The target is the manganese transport regulator from Candidatus Bathyarchaeota archaeon.

Target sequence: MSEIFKHKRIEDYLIAIYSLMKISSDGWVNNSSLAEFLGVSKSTTTEAVQRLNNIGLCNYVPYRGVKLTIEGENLAFKYILKREILECLYNYLLKFNIDEKVISEICSIEHYIDDKSVFRICKVLNIPSQCPHGNPLPCNNICLNGGKCPLEV

Starting binder sequence: MPDDVPLTPAERARLDRIERAYEPFARTGDPEAAARFLRVLGLPTGPSSAFGITLDYKLAVFKIRQAARRRAAR

Here is the predicted structure of the unmutated complex.
């Protein structure tokens, strides 16, 4: 798993595709654009996209590009949420300004930390009222309206 | 990276302005630096996550580079 995504993790690919889809006119992201956005080679990108396609997280059409499946979008959303909650932990509880070094550390922690652990962090911090920089988390409406959190097991 | 395409003076100026505004935030994580950066992008300066600001930066740089390559390919 980790070797095929050397220098970038599955989370980074999903979040990148998710972000680039939003600015694409037809929702498809070509591999050269994805490689450039991530700062990795085209061959590394193609290998990662093929793997994501094989496990059902994206649809990959050679020379057309890649688009996330519903499952891929849901997983990308979950990874974004985990990163934002960890950012709140670092800023609100640990009192770090969130510079690029801290962002890199958070992205690494996100890869290894269990969803249940992040969910508990969220509850302890009373997060929607405590986001760093005051930005609402992606799930604020779900949590505030009593919906089921994507991180709740 | 894709082959570097020479930027026009306008493209270079835009990229330089974005990079100069981003660097203080990347270095410090300072909320005021974040707000200044978002103003350079023409984005709302309300509360934003550092993760989101980093993505905004990467998207802004990507758009400039993509536009330059499309121009050069024509």
């Amino acid at each position: 798993m980790s070797e095929i995504f050397k220098h970038k993790r599955i989370e980074d690919y999903l979040i990148a595709i998710y972000s680039l889809m939003k600015i694409s006119s037809d929702g498809w992201v070509n591999n050269s654009s994805l490689a450039e956005f991530l700062g990795v080679s085209k061959s590394t990108t193609t290998e990662a996209v093929q793997r994501l396609n094989n496990i059902g997280l994206c649809n990959y059409v050679p020379y057309r590009g890649v688009k996330l499946t519903i499952e891929g979008e849901n997983l990308a959303f979950k990874y974004i949420l985990k990163r934002e909650i960890l950012e709140c932990l670092y800023n609100y509880l640990l009192k770090f300004n969130i510079d690029e070094k801290v962002i890199s550390e958070i992205c690494s922690i996100e890869h290894y930390i269990d969803d249940k652990s992040v969910f508990r962090i969220c509850k302890v911090l009373n997060i929607p009222s405590q986001c760093p920089h005051g930005n609402p988390l992606p799930c604020n409406n779900i949590c505030l309206n009593g919906g089921k959190c994507p991180l709740e097991v | 990276m894709p082959d570097d395409v020479p930027l026009t003076p306008a493209e270079r100026a835009r990229l330089d302005r974005i990079e100069r505004a981003y660097e203080p935030f990347a270095r410090t994580g300072d909320p005021e630096a974040a707000a200044r950066f978002l103003r350079v992008l023409g984005l709302p300066t309300g509360p934003s996550s550092a993760f989101g600001i980093t993505l905004d930066y990467k998207l802004a740089v990507f758009k400039i580079r993509q536009a330059a390559r499309r121009r050069a390919a024509r």

Every structure here is a computed model, and every statement about binding is a prediction drawn from such models, not a measurement.

Is F51M expected to increase the binder's affinity for the target? No, it is expected to stay about level. F51, in the binder's third helix, rests against the target's R83 and makes a backbone hydrogen bond to its E87. Methionine keeps both and also reaches target I103, I106 and C107, so a flexible hydrophobic side chain seems an adequate substitute for the ring. The starting design remains the parent, the best design so far, on which the next trial builds.

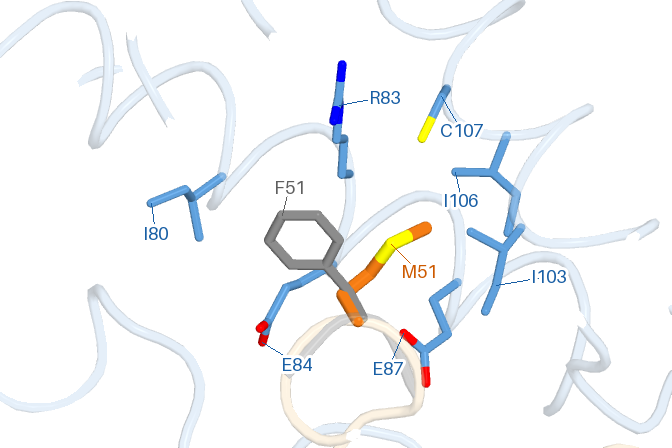
F51M beside target R83, E87, I103, I106 and C107, with the old side chain in gray, the new one in orange and target residues in blue. Throughout, dashed lines are the polar contacts of just the one model drawn; the description keeps to bonds found in a majority of the models.

Does G29I+S49L hurt predicted binding? Yes, severely, and the model can no longer place the binder with confidence. Both are binder loop positions: G29 skirts the target's N97–D99 loop, and S49 hydrogen-bonds to target E84. Leucine cannot make that bond, and isoleucine may strain a turn suited to glycine. Either could be responsible, and neither is kept.

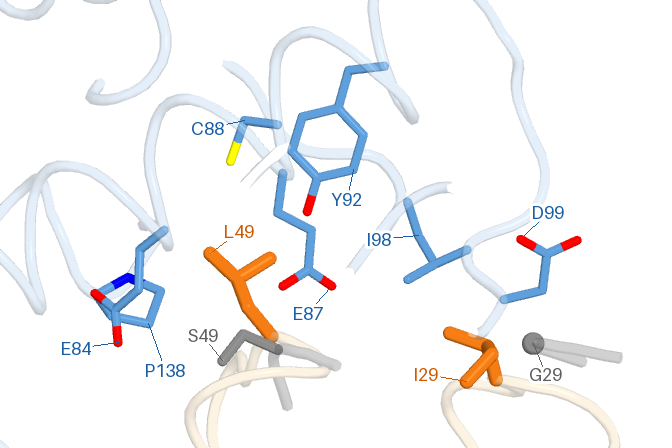
G29I+S49L, with target E84, E87, I98 and D99 among the residues drawn.

What happens to predicted binding in the D30E variant? It goes up. This binder loop residue only grazes the target's N97, before and after, and its charge is the same, so the contacts do not explain the gain. D30E joins the parent.

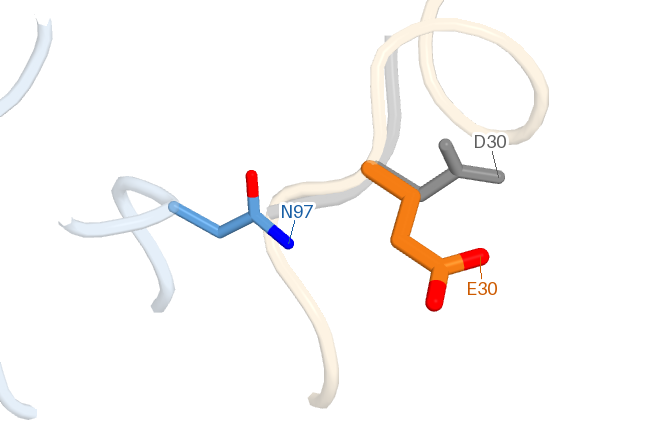
D30E near target N97.

Is P31L+L59H a predicted improvement over the parent? No, it is a step backward. In the binder's second helix, L31 meets the target's H133, whereas proline just brushed its N97. In the third helix, L59 lies against target F37. Histidine keeps that contact, reaches target I23 and hydrogen-bonds to target S19, but the binder's L55, F62 and K63 each lose some packing. A polar ring may unsettle this largely hydrophobic patch, though losing the proline could also matter. The pair is dropped.

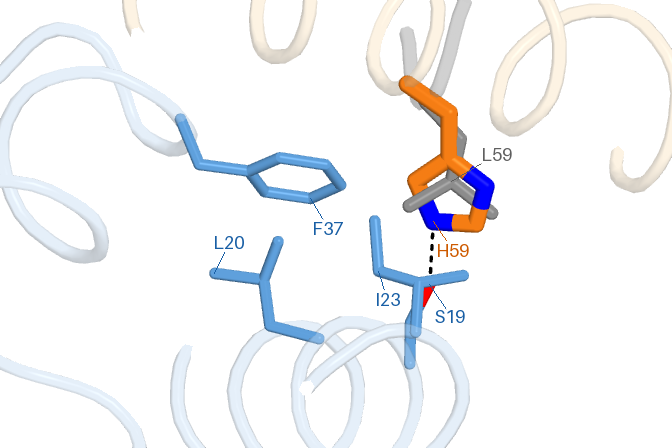
L59H among target S19, L20, I23 and F37.

Is A26H+F51W expected to raise affinity? No, a large drop is expected, with no reliable model of the complex. A26, in the binder's first helix, hydrogen-bonds backbone to backbone with the target's E100, an approach that may leave little room for histidine. F51 is enclosed by target R83, E87, I103, I106 and C107, where tryptophan may be too bulky. The trial cannot separate these effects, and the parent stands.

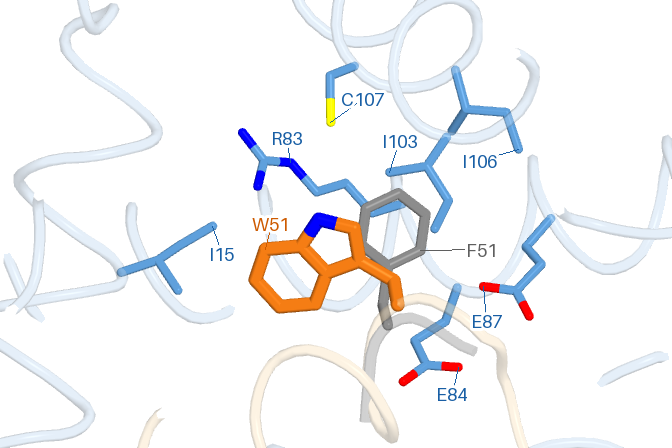
F51W with target I15, R83, E84, E87, I103, I106 and C107.

Does A26R+S48I weaken modelled binding? Yes, greatly, and again no trustworthy pose emerges. Arginine might seem a natural partner for the target's E100, but it too puts bulk beside the backbone hydrogen bond at binder position 26. Meanwhile, a branched hydrophobe replaces S48, a binder loop residue on the fringe of target H133 and N135. Either may be at fault, and both are discarded.

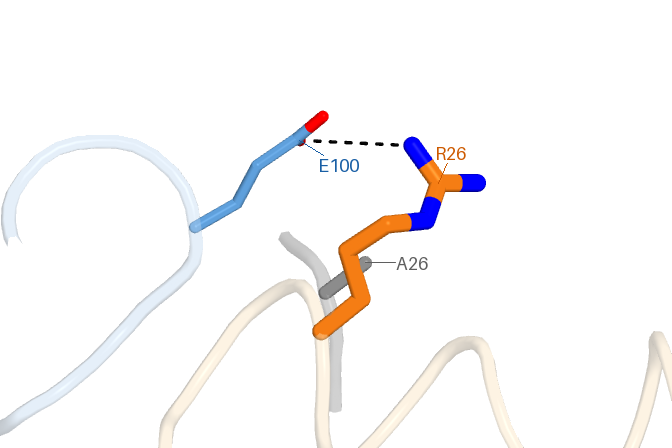
A26R beside target E100.

What does G52V do to predicted binding? It leaves it about where it was. Glycine and valine at this third-helix position both make only glancing contact with the target's E84. Around them, binder F51 shifts toward target I15 and away from I103 and I106, while binder A26 and T54 settle against target E100 and I103, respectively. These exchanges may cancel out, and the parent is unchanged.

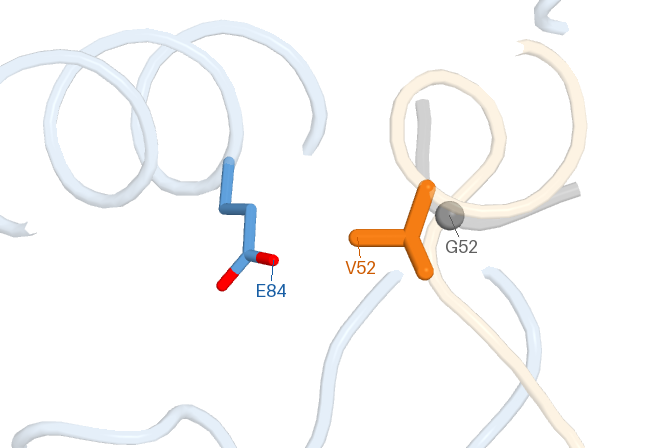
G52V near target E84.

Is S48R+T54Q predicted to outperform the parent? Yes, it is an improvement. R48, like the serine, stays at the edge of the target's H133 and N135. In the third helix, T54 hardly reached the target, whereas the longer Q54 lies against target I103 and hydrogen-bonds to target E100. Binder Y22 also gains a hydrogen bond to E100, although F51 gives up some packing. Glutamine has the more visible role, but arginine could contribute on this acidic part of the target. Both are carried forward.

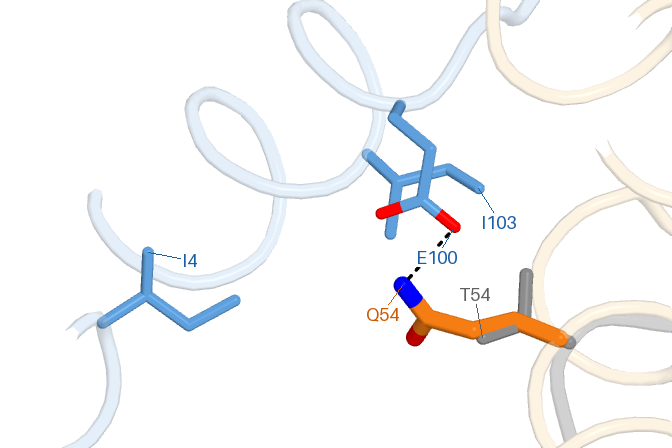
T54Q with target I4, E100 and I103.

Is P47G+G52V expected to increase affinity? Yes, an increase is expected. P47, in the loop before the binder's third helix, sat against the target's G134. Glycine instead makes a backbone hydrogen bond to target N135, plausibly helped by its greater flexibility. V52 again only brushes target E84. Its neutral result alone points toward P47G, but that trial used an earlier parent, so the credit is uncertain. Both changes enter the parent.

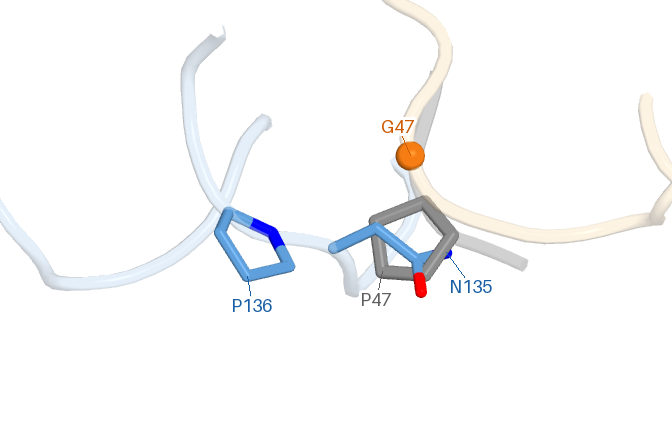
P47G near target N135 and P136, with the old binder laid onto the new pose.

Does A50G hurt predicted binding? No, it is essentially unchanged. At the start of the binder's third helix, glycine preserves the backbone hydrogen bond to the target's E87 but loses alanine's contact with target I98 and I103. Binder F25 now meets I103, which may compensate. The parent keeps A50.

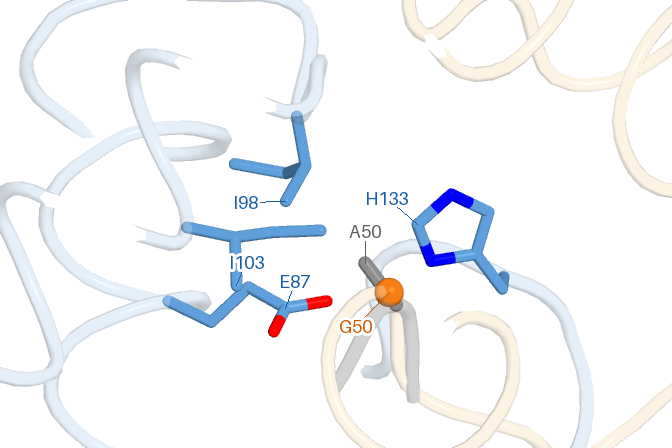
A50G with target E87, I98, I103 and H133.

What happens to modelled binding with R27E+F51L? It goes down. Leucine retains the contact with the target's R83 and the backbone bond to E87, but no longer reaches target I15 or C107. Position 27, in the binder's first helix, stays just within reach of target D99, now with a like charge. Poorer filling and repulsion are both plausible causes, and neither change is kept.

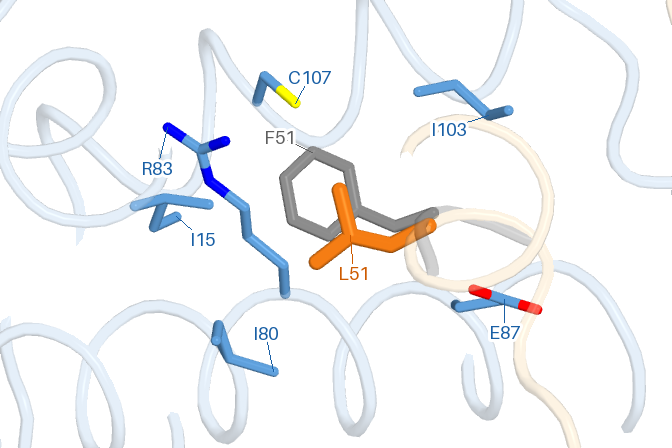
F51L with target I15, I80, R83, E87, I103 and C107.

Is Y22W+E30D a predicted improvement on the parent? No, it is on par. Tryptophan in the binder's first helix loses tyrosine's hydrogen bond and close contact with the target's E100, and binder Q54 loses its bond to E100 too. D30 still only grazes target N97. The contacts do not explain why these losses, along with undoing D30E, cost so little, but the side-chain bonds to E100 appear dispensable here. The parent stays.

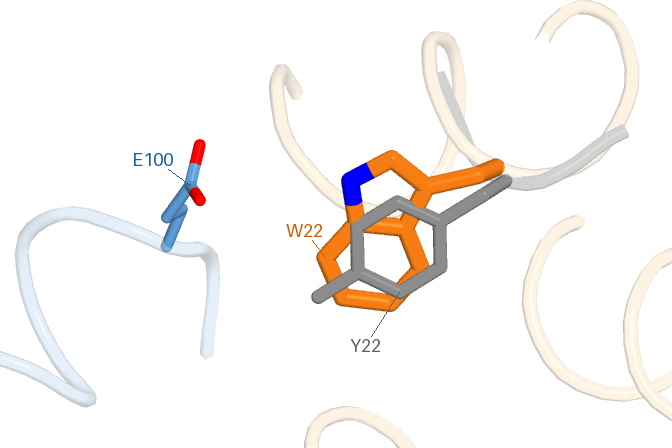
Y22W beside target E100.

Is T28Y+F51W expected to strengthen binding? No, a steep decline is expected. Position 28, in the binder's first helix, remains marginal to the target's N97 and D99. W51 keeps the backbone bond to target E87 but leaves I15 and C107 for I80 and E84, hydrogen-bonding to the latter. Binder S49 and L55 lose their packing on target E84 and I15, respectively. This suggests that tryptophan fits the pocket poorly, though it has again been tried with another change. Both are rejected.

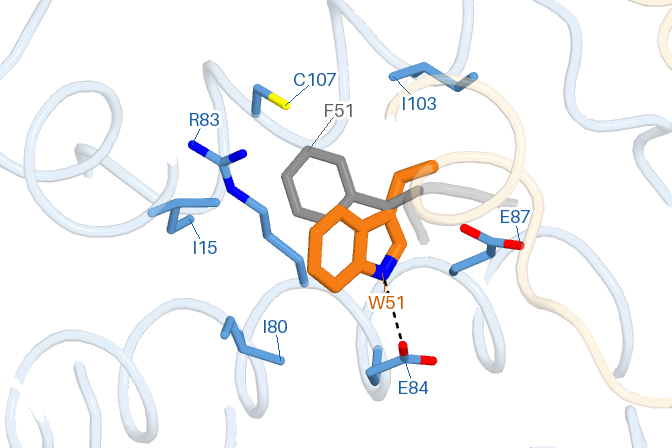
F51W with target I15, I80, R83, E84, E87, I103 and C107.

Does Q54E+L59F harm predicted binding? Yes, it does. E54 brings a negative charge near the target's E100, loses glutamine's hydrogen bond to it and retreats from target I103. Binder Y22 also lets go of E100. F59 covers the same target residues as leucine, S19, I23 and F37, so charge repulsion is the likelier explanation. A new salt bridge from binder D3 to target K42 does not make up the loss, and the parent is retained.

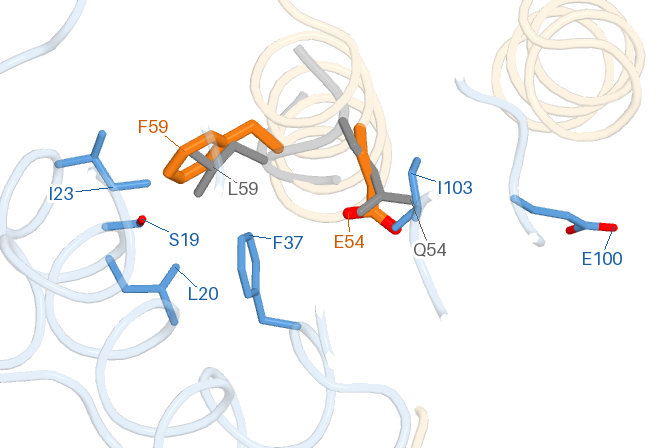
Q54E+L59F with target S19, I23, F37, E100 and I103.

What happens to predicted binding with Q54E+L59A? It falls sharply. E54 behaves as before, while A59 is too short to cover the target's S19, I23 and F37. Because this variant and the previous one differ only at binder position 59, the larger loss shows that the model prefers phenylalanine to alanine there, probably because it fills the patch. Neither change is carried forward.

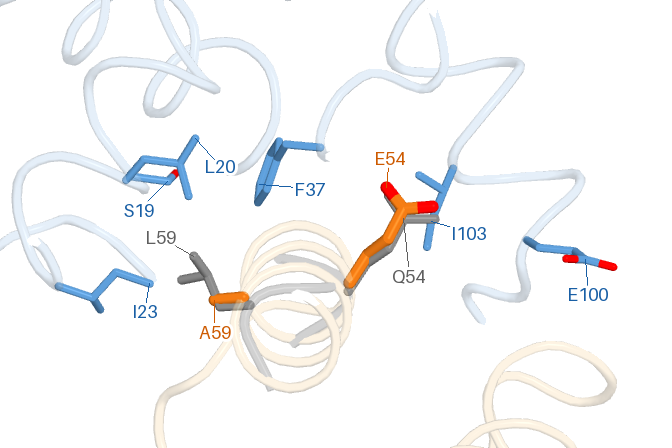
Q54E+L59A with target S19, I23, F37, E100 and I103.

Is R48I+K58H predicted to bind better than the parent? No, it is a long step backward. I48 loses arginine's slight contact with the target's H133 and N135, while H58, in the third helix, lies against target F37 as lysine did. Such small differences do not explain the drop. Both changes remove a positive charge, which may matter, and isoleucine at binder position 48 has now appeared in two poor variants, though never alone. The parent stands.

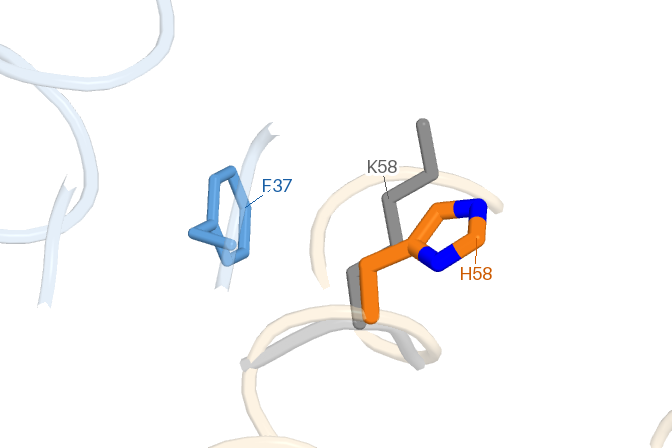
K58H beside target F37.

Is F62M+R69H expected to increase affinity? No, little difference is expected. In the binder's third helix, methionine covers the same target residues as phenylalanine: L20, I23, S33, E36 and F37. H69 loses arginine's salt bridge to target E36, but binder R65 takes it over and binder Q66 hydrogen-bonds to target S33, which may offset the loss. The changes are not adopted.

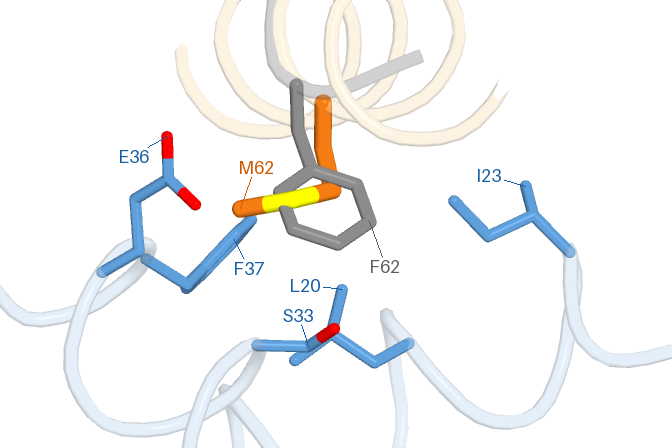
F62M among target L20, I23, S33, E36 and F37.

The best design overall carries D30E+P47G+S48R+G52V+T54Q. It has a confidently modelled interface and is predicted to bind far better than the starting design.

Final binder sequence: MPDDVPLTPAERARLDRIERAYEPFARTGEPEAAARFLRVLGLPTGGRSAFVIQLDYKLAVFKIRQAARRRAAR

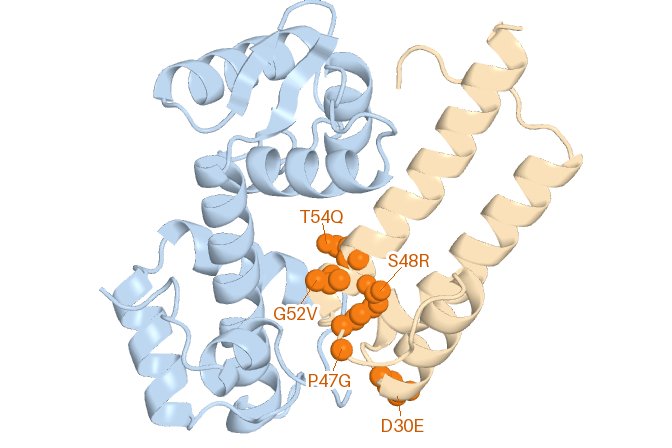
The final complex, with the target in pale blue, the binder in pale orange and the side chains that differ from the start as orange spheres.

The predictions favor a binder whose third helix spans two hydrophobic sites. At the first, phenylalanine or methionine at binder position 51 sits by the target's R83 and C107, while a small residue at 50 joins it in hydrogen-bonding through the backbone to target E87. At the second, binder L59 and phenylalanine or methionine at 62 cover the patch around target I23 and F37, with binder K58 alongside.

Around these sites, the favored design has binder A26 close to the backbone of target E100, a neutral, polar Q54 reaching E100 and I103, and S49 bonded to target E84. Its G47 offers a backbone bond to target N135, and an arginine pairs with target E36. Binder E30 and R48 accompany predicted gains without a clear contact to explain them.

The predictions argue against tryptophan or leucine at binder position 51, alanine or histidine at 59, bulk at 26, isoleucine at 48, and new negative charge at 27 or 54, near the target's D99 and E100. They also disfavor large hydrophobes at binder loop positions 29 and 49. All of these were tried in pairs, so each warning is an inference.